Replacements in a nanobody against a Plasmodium falciparum thioredoxin domain-containing protein

The target is a thioredoxin domain-containing protein from Plasmodium falciparum, or possibly one domain of it: MKCYEMINMIHINIYLEQSIYIELKNTGSLNQVFSSTQNSSIVIKFGAVWCKPCNKIKEYFKNQLNYYYVTLVDIDVDIHPKLNDQHNIKALPTFEFYFNLNNEWVLVHTVEGANQNDIEKAFQKYCLEKAK

The starting binder is a nanobody: EVQLVESGGGQVETGGSLRLSCQASGSISSILVDAWFRQRPGKEREFVATILVETGRTTYGSSVKGRFTISRDNAKSTVYLQMNSLKPEDTAVYYCYARGGRLESWGQGTQVTVSS

Predicted structure:
């Protein structure tokens, strides 16, 4: 086996393990977040300042960084109305779960509403759990 | 761990069709996403198609959309790539890929050659 083939197999199968929270500013680019993230998973929360369930679930959402290697992205739909349309957001909050498939980001699950049980099941299924 | 075994590669003329298969074995219940990637001569490995195990939702690379179809037989844990209207630029090694939580597995690749 040639050295470069061994390195390619190992390198392709290894993701960086990070725990990052990003509140997407009005000047921020979601595409840039996707292109710069080398985690195995991204979870996006769409919300709004006036959305009381969004505000109640926000600390739970951020606390997932304690348990998972994941990039969390918090998006305000009033700041980013084009993203709201592009992602076909119909309820707030909405959580989108993305898998990194060899540098291709794929939406694998969506949770509509602040159903913490459904959100927790999605984190357990789609995000890399930290070792104790 | 999951093992992926590919079949169906070969040579075909421009405009022809091929169907690739990928049989999964081992810890197959941990698979959440199946995909096909390809590596064209002198190029990096690139995304072709995905299918979600739970919902059957599919996604395609722009260069193959409308010509290739990914599908899955859940009972057999087998993933297919139907390739129609093949072009010389589709010549590549095609890789089956499976992903779960910590699971990531690649097939060995199968050569597809499309002649002019």
């Amino acid at each position: 086996m040639k050295c470069y083939e061994m390195i390619n197999m190992i390198h392709i199968n290894i993701y960086l393990e990070q725990s990052i929270y990003i509140e997407l500013k009005n000047t921020g680019s979601l595409n840039q977040v996707f292109s710069s993230t080398q985690n195995s998973s991204i979870v996006i929360k769409f919300g709004a300042v006036w959305c009381k369930p969004c505000n109640k679930i926000k600390e739970y959402f951020k606390n997932q960084l304690n348990y998972y290697y994941v990039t969390l992205v918090d998006i305000d739909v009033d700041i980013h109305p084009k993203l709201n349309d592009q992602h076909n957001i119909k309820a707030l909050p909405t959580f989108e779960f993305y898998f990194n498939l060899n540098n291709e980001w794929v939406l694998v699950h969506t949770v509509e509403g602040a159903n913490q049980n459904d959100i927790e099941k999605a984190f357990q299924k789609y995000c890399l759990e930290k070792a104790k | 761990e999951v093992q992926l075994v590919e079949s169906g590669g070969g040579q075909v003329e421009t405009g022809g069709s091929l169907r690739l298969s990928c049989q999964a074995s081992g810890s197959i219940s941990s698979i959440l996403v199946d995909a096909w990637f390809r590596q064209r001569p002198g190029k990096e490995r690139e995304f072709v198609a995905t299918i979600l195990v739970e919902t059957g939702r599919t996604t395609y690379g722009s260069s193959v959309k409308g010509r290739f179809t990914i599908s899955r037989d859940n009972a057999k844990s087998t993933v297919y790539l139907q390739m129609n209207s093949l072009k010389p630029e589709d010549t590549a090694v095609y890789y089956c890929y499976a992903r779960g939580g910590r699971l990531e597995s690649w097939g060995q690749g199968t050569q597809v050659t499309v002649s002019s």

Numbering runs sequentially along each chain and follows no antibody scheme. All the structures and rankings here are computed predictions, and none has been measured.

The site centres on the target's strand residues Phe99, Leu101, Val106 and Val108. Beside them, a helix ends in Gln124, Lys125 and Tyr126 and runs into a loop of Cys127, Leu128 and Glu129. The target's N-terminal stretch, around Asn8 to Ile12, lies along one edge.

In the starting complex, the binder's Val33, Phe37, Thr50, Tyr97 and Arg99 gather around target Leu101, while its Leu32, Val33 and Arg99 meet target Phe99. Each candidate is made from, and compared with, the best design so far, which I call the template.

The first candidate makes two replacements in CDR2, L52I and R57K. Binder Leu52 rests on target Val108, and Arg57 only grazes target Leu107. The pair ranks better and is carried forward. Ile52 and Lys57 keep the same partners, while binder Arg99 gains a hydrogen bond to the backbone of target Ser40. The nanobody may be seated a little differently, but the local contacts do not explain the gain or say which replacement matters.

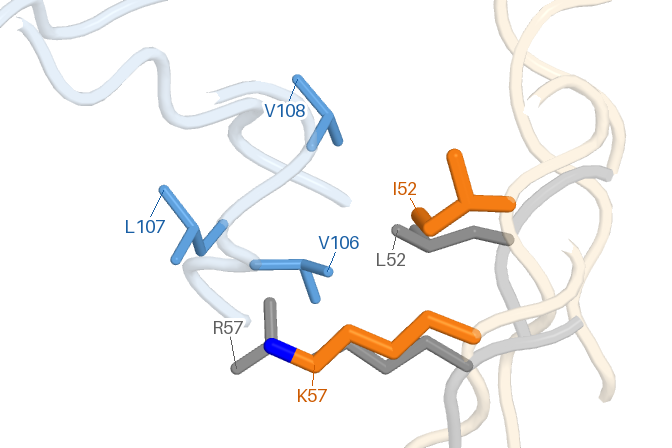
L52I and R57K beside target Val106, Leu107 and Val108, with old side chains in gray, new ones in orange and target residues in blue. Throughout, dashed lines are the polar contacts of just the one model drawn; the text goes by what most predictions agree on, which may be fewer bonds.

Next is G101Q in CDR3, where the glycine makes only glancing contact with target Leu128. This candidate also ranks better, and Gln101 joins the template. The glutamine lies against target Cys127 and hydrogen-bonds to the backbone of Gln124 and Cys127. The end of a helix tends to leave backbone groups without partners, and a neutral amide probably suits that setting.

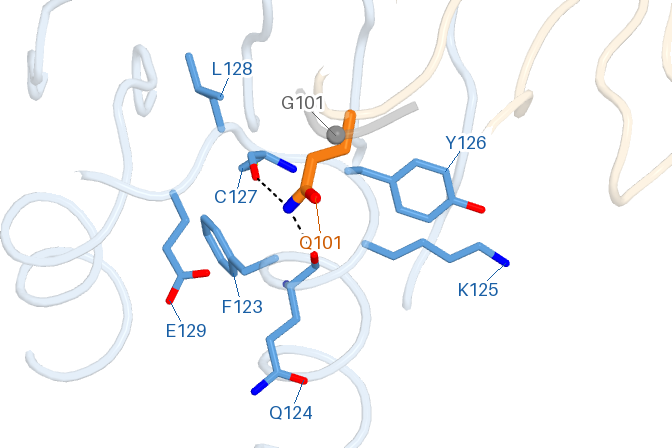
G101Q beside the target stretch from Phe123 to Glu129.

L32D and T50K change the binder's CDR1 leucine, which sits against target Phe99, Lys125 and Tyr126, and a CDR2 threonine that now touches target Val106. The candidate ranks far worse, with no reliable placement on the target. Both replacements bring a charge to largely nonpolar surface, so the cost of stripping away its water is a plausible cause at either position.

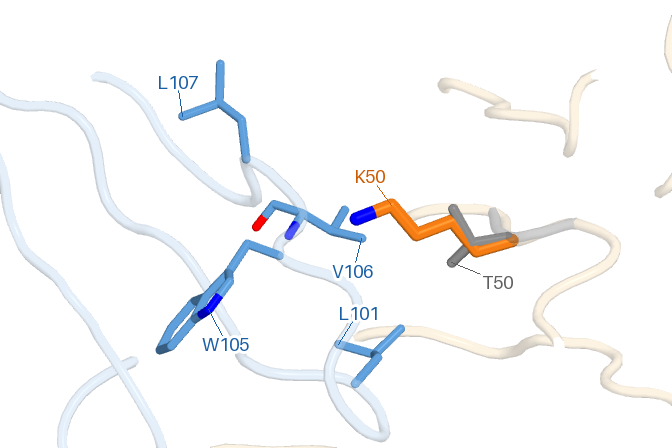
T50K laid onto the template's pose, near target Leu101, Trp105, Val106 and Leu107.

R99M and E104D both fall in CDR3. In the template, Arg99 lies across target Phe99 and Leu101 and hydrogen-bonds to the backbone of Ser40 and Asn100, whereas binder Glu104 just brushes target Ile12 and Asn102. Together they rank far worse, and the binding mode becomes uncertain. Methionine can imitate arginine's aliphatic stem but cannot donate its hydrogen bonds, which makes it the likelier culprit, although this pair does not isolate it.

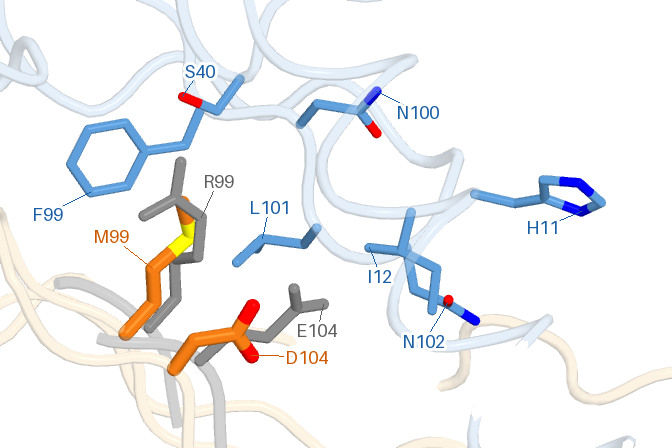
R99M and E104D with target Ile12, Ser40 and Phe99 to Asn102.

I52V takes one carbon from the binder side chain that rests on target Val108. The ranking is essentially unchanged, and the template keeps Ile52. Valine still reaches Val108, so the extra carbon seems to contribute little.

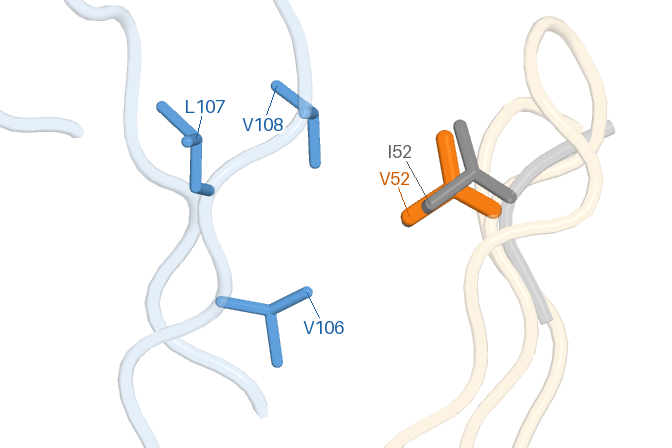
I52V beside target Val106, Leu107 and Val108.

Another candidate combines L32F with Y97F. Binder Leu32 contacts target Phe99, Lys125 and Tyr126, and Tyr97 in CDR3 leans on target Leu101. It ranks far worse and yields no dependable complex. The ring at position 32 may fit poorly, or the hydroxyl at 97 may be missed; this candidate alone cannot distinguish the two.

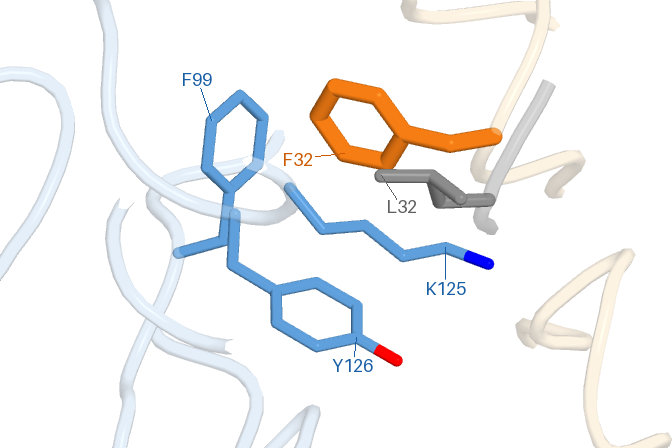
L32F with target Phe99, Lys125 and Tyr126.

L32F is then paired with A35M, changing that same leucine along with a CDR1 alanine that scarcely reaches target Leu101. Again the result ranks far worse, this time with the nanobody in a shifted position. Phe32 meets target Phe99, Val108 and Tyr126, and Met35 reaches Leu101. Binder Ile52 and Gln101 pick up target Val106 and Leu128, respectively. However, Val33 comes off target Phe99, Phe37 off target Leu101, and Phe47 off target Glu104. The added bulk seems to make its own contacts at the price of levering the framework away.

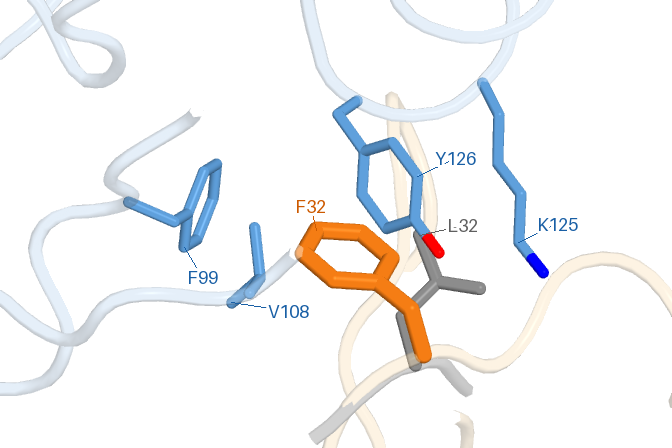
L32F among target Phe99, Val108, Lys125 and Tyr126.

Y97N and R99T replace two CDR3 residues that touch target Leu101, the arginine also covering Phe99 and bonding to the target backbone. This combination ranks far worse. No trustworthy pose emerges, and I suspect that these short polar side chains cannot cover the hydrophobic patch.

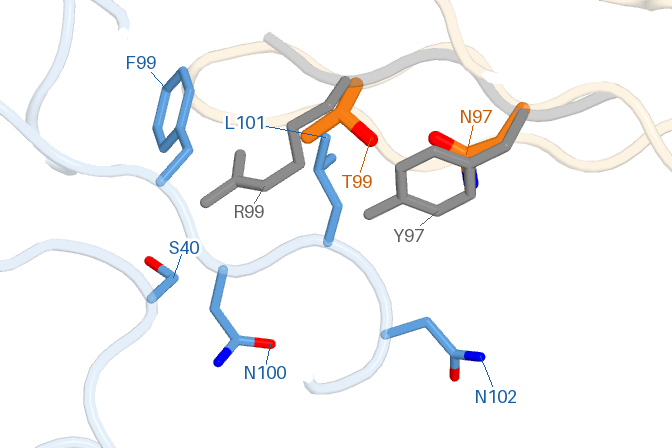
Y97N and R99T near target Ser40 and Phe99 to Asn102.

Y97M alone exchanges the binder's ring on target Leu101 for a flexible nonpolar chain. It ranks about level with the template, which retains Tyr97. Met97 still lies on Leu101, and binder Glu104 gains a contact with target Asn13. Neither the ring nor its hydroxyl appears essential, so long as something hydrophobic covers the leucine.

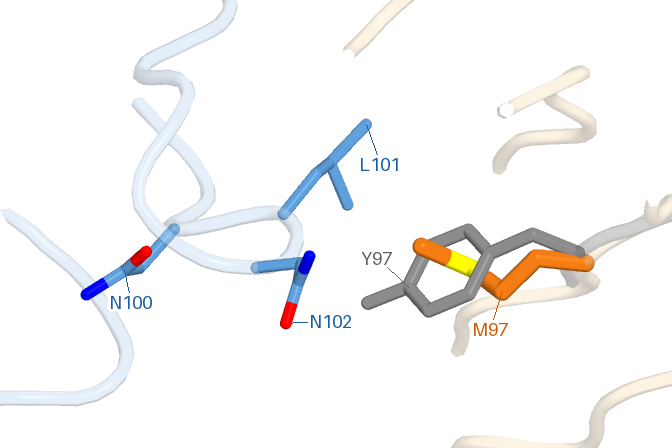
Y97M beside target Asn100, Leu101 and Asn102.

R99W and S105F put aromatic residues into CDR3, one in place of the arginine over target Phe99 and Leu101, the other at a serine with no consistent partner. The candidate ranks far worse and cannot be placed with confidence. Tryptophan offers ample nonpolar surface, but its rigid ring probably cannot reproduce arginine's reach to the target backbone. The effect of Phe105 cannot be separated out.

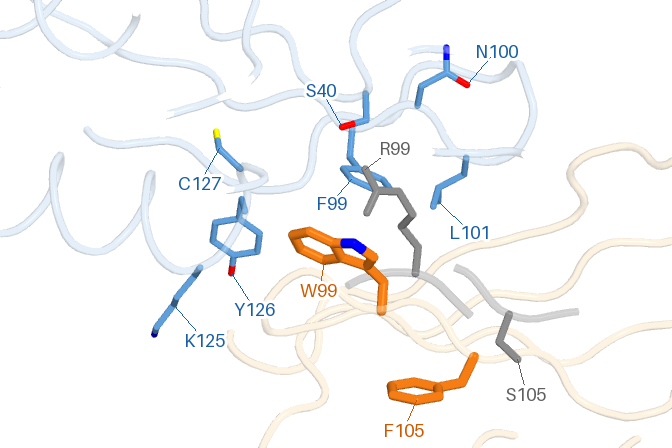
R99W and S105F with target Ser40, Phe99 to Leu101, and Lys125 to Cys127.

R99Y and Q101I alter binder side chains that hydrogen-bond to the target's main chain, Arg99 at Ser40 and Asn100, and Gln101 at Gln124 and Cys127. The ranking is far worse, and the predicted arrangement is unreliable. Isoleucine has no polar group and tyrosine presents its hydroxyl in a very different geometry from arginine's tip, so both attachments may be lost.

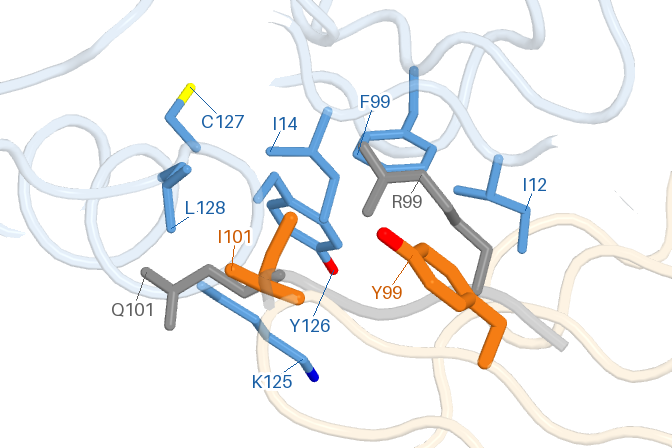
R99Y and Q101I with target Ile12, Ile14, Phe99 and Lys125 to Leu128.

Q101E and S105D introduce acids at the binder glutamine that meets target Gln124 and Cys127 and at the serine that has no steady partner. This one ranks worse. Glu101 loses the glutamine's backbone hydrogen bonds and sits near the like charge of target Glu129. Asp105 finds no lasting contact, and binder Arg99 loses its bond to target Asn100. The contacts point to position 101, where a carboxylate cannot donate to backbone carbonyls and is probably repelled, though Asp105 could contribute.

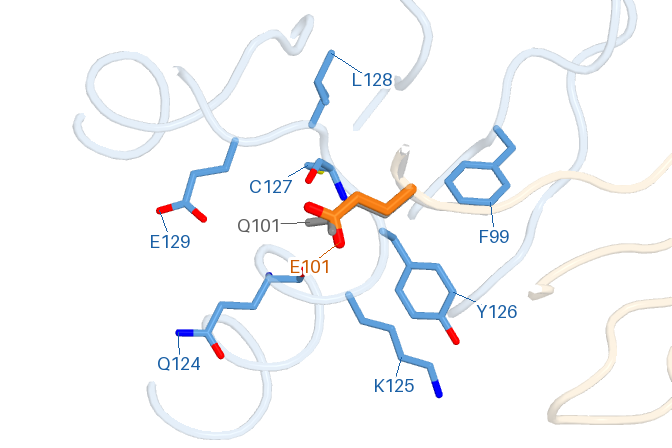
Q101E beside target Phe99 and Gln124 to Glu129.

With L32R and K57L, the changes are at the binder leucine against target Phe99, Lys125 and Tyr126 and the lysine that skims target Leu107. The pair ranks worse than the template. Arg32 keeps the leucine's partners and adds a hydrogen bond to the backbone of Lys125, but it also brings positive charge close to that lysine. Leu57 remains peripheral. Binder Glu54 gains contact with target Lys125, while Arg99 loses its bond to target Ser40 and Gln101 its packing against target Cys127. Repulsion and these small losses may outweigh the new bond.

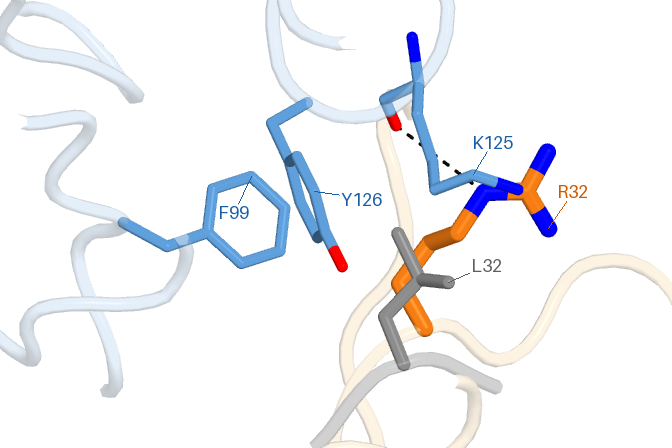
L32R with target Phe99, Lys125 and Tyr126.

K57Y and Y97Q replace the binder lysine at the fringe of target Leu107 and the tyrosine on target Leu101. They rank far worse, leaving no well-defined complex. Since methionine is tolerated at 97, the polarity of the similarly sized glutamine is a reasonable suspect, but a bulky Tyr57 cannot be excluded.

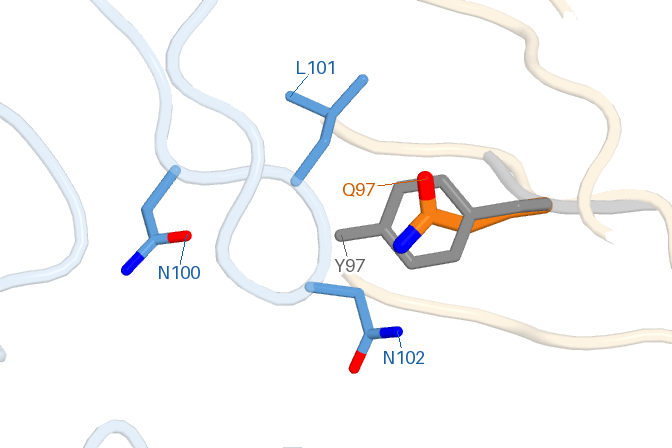
Y97Q laid onto the template's pose, beside target Asn100, Leu101 and Asn102.

R99V changes only the binder arginine that spans target Phe99 and Leu101 and reaches the backbone of Ser40 and Asn100. On its own it ranks far worse, with no credible pose. Here the loss belongs to position 99. Methionine, threonine, tryptophan and tyrosine there all appear in candidates that fare similarly, which suggests that the site needs both arginine's long stem and its charged, hydrogen-bonding tip.

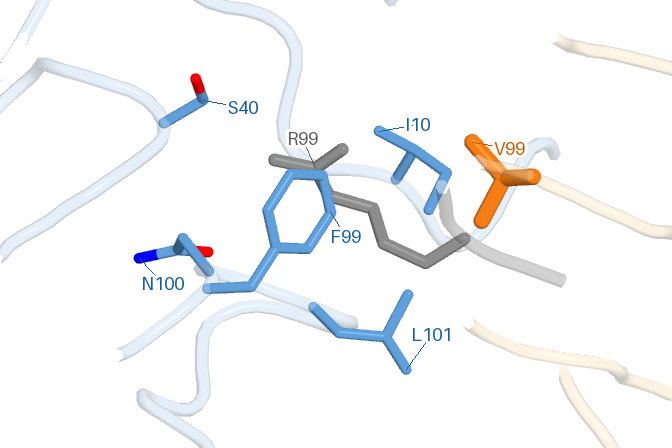
R99V with target Ile10, Ser40, Phe99, Asn100 and Leu101.

A35L comes with E54Q. Binder Ala35 is in marginal contact with target Leu101, and Glu54 in CDR2 hydrogen-bonds to target Tyr126. This candidate ranks far worse, and its position on the target is unresolved. Leucine may crowd position 35, or neutralizing Glu54 may remove a useful attraction to nearby target Lys125. Neither replacement is tested alone.

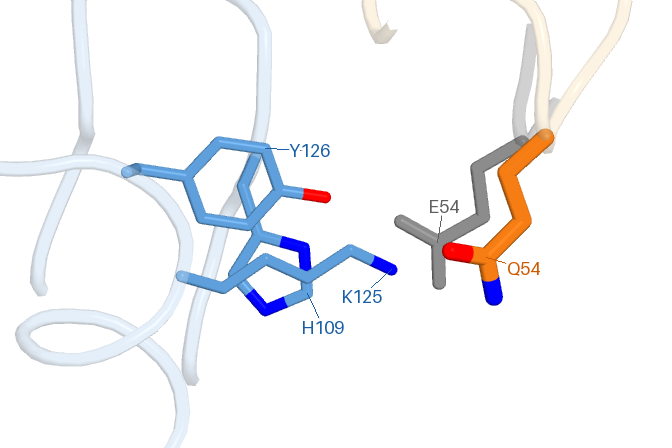
E54Q laid onto the template's pose, near target His109, Lys125 and Tyr126.

L32F is now made by itself, at the binder's contact with target Phe99, Lys125 and Tyr126. It ranks far worse and gives no convincing complex. This replacement is therefore enough to account for both earlier pairs that contain it, although that does not clear Y97F or A35M. Flexible arginine keeps the local packing, so the trouble with phenylalanine is probably its broad, rigid shape.

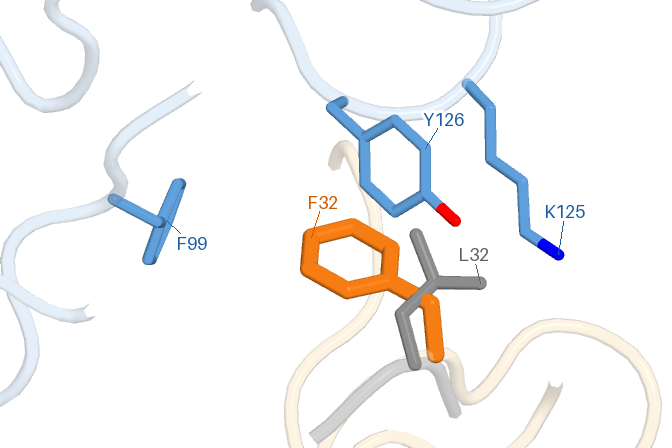
L32F beside target Phe99, Lys125 and Tyr126.

E54D and L103F shorten the binder acid that bonds to target Tyr126 and enlarge a CDR3 leucine with no stable contact. The candidate ranks better and becomes the template. Asp54 keeps the hydrogen bond and forms a salt bridge with target Lys125, as Glu54 does in the starting design. Phe103 settles against target Met9, as does binder Glu1. Binder Arg102 and Glu104 also make backbone-to-backbone hydrogen bonds with target Ile12 and Ile10, respectively, much like paired strands. The phenylalanine may help hold CDR3 along this edge, but the two replacements share the result.

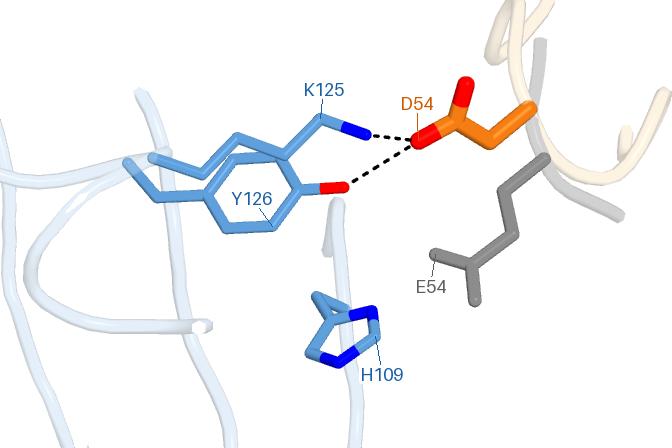
E54D with target His109, Lys125 and Tyr126.

This design is the best overall, carrying L52I, E54D, R57K, G101Q and L103F. It ranks far better than the start, and its interface is predicted with confidence. Its sequence is: EVQLVESGGGQVETGGSLRLSCQASGSISSILVDAWFRQRPGKEREFVATIIVDTGKTTYGSSVKGRFTISRDNAKSTVYLQMNSLKPEDTAVYYCYARGQRFESWGQGTQVTVSS

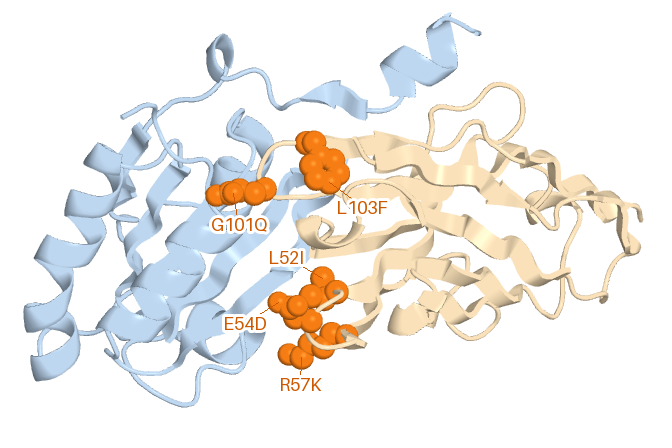
The whole final complex, with the target in pale blue, the binder in pale orange and side chains that differ from the start as orange spheres.

The predictions favor a binder that covers target Phe99 and Leu101 closely without crowding them. On the binder, the clearest preferences are arginine at 99, which combines packing with backbone hydrogen bonding, and leucine at 32. Position 97 accepts tyrosine or methionine against target Leu101, and position 52 accepts isoleucine or valine against target Val108.

Around that core, they favor a neutral hydrogen-bond donor, glutamine, at binder position 101 for the end of the target helix. They also favor, as a pair, Asp54 facing target Lys125 and Tyr126 and Phe103 on target Met9. The changes to avoid most clearly are giving up Arg99 and putting phenylalanine at 32. On the weaker evidence of paired replacements, the predictions also disfavor charge at 32 or 50, larger side chains at 35, amides at 54 or 97, and an acid at 101 next to target Glu129.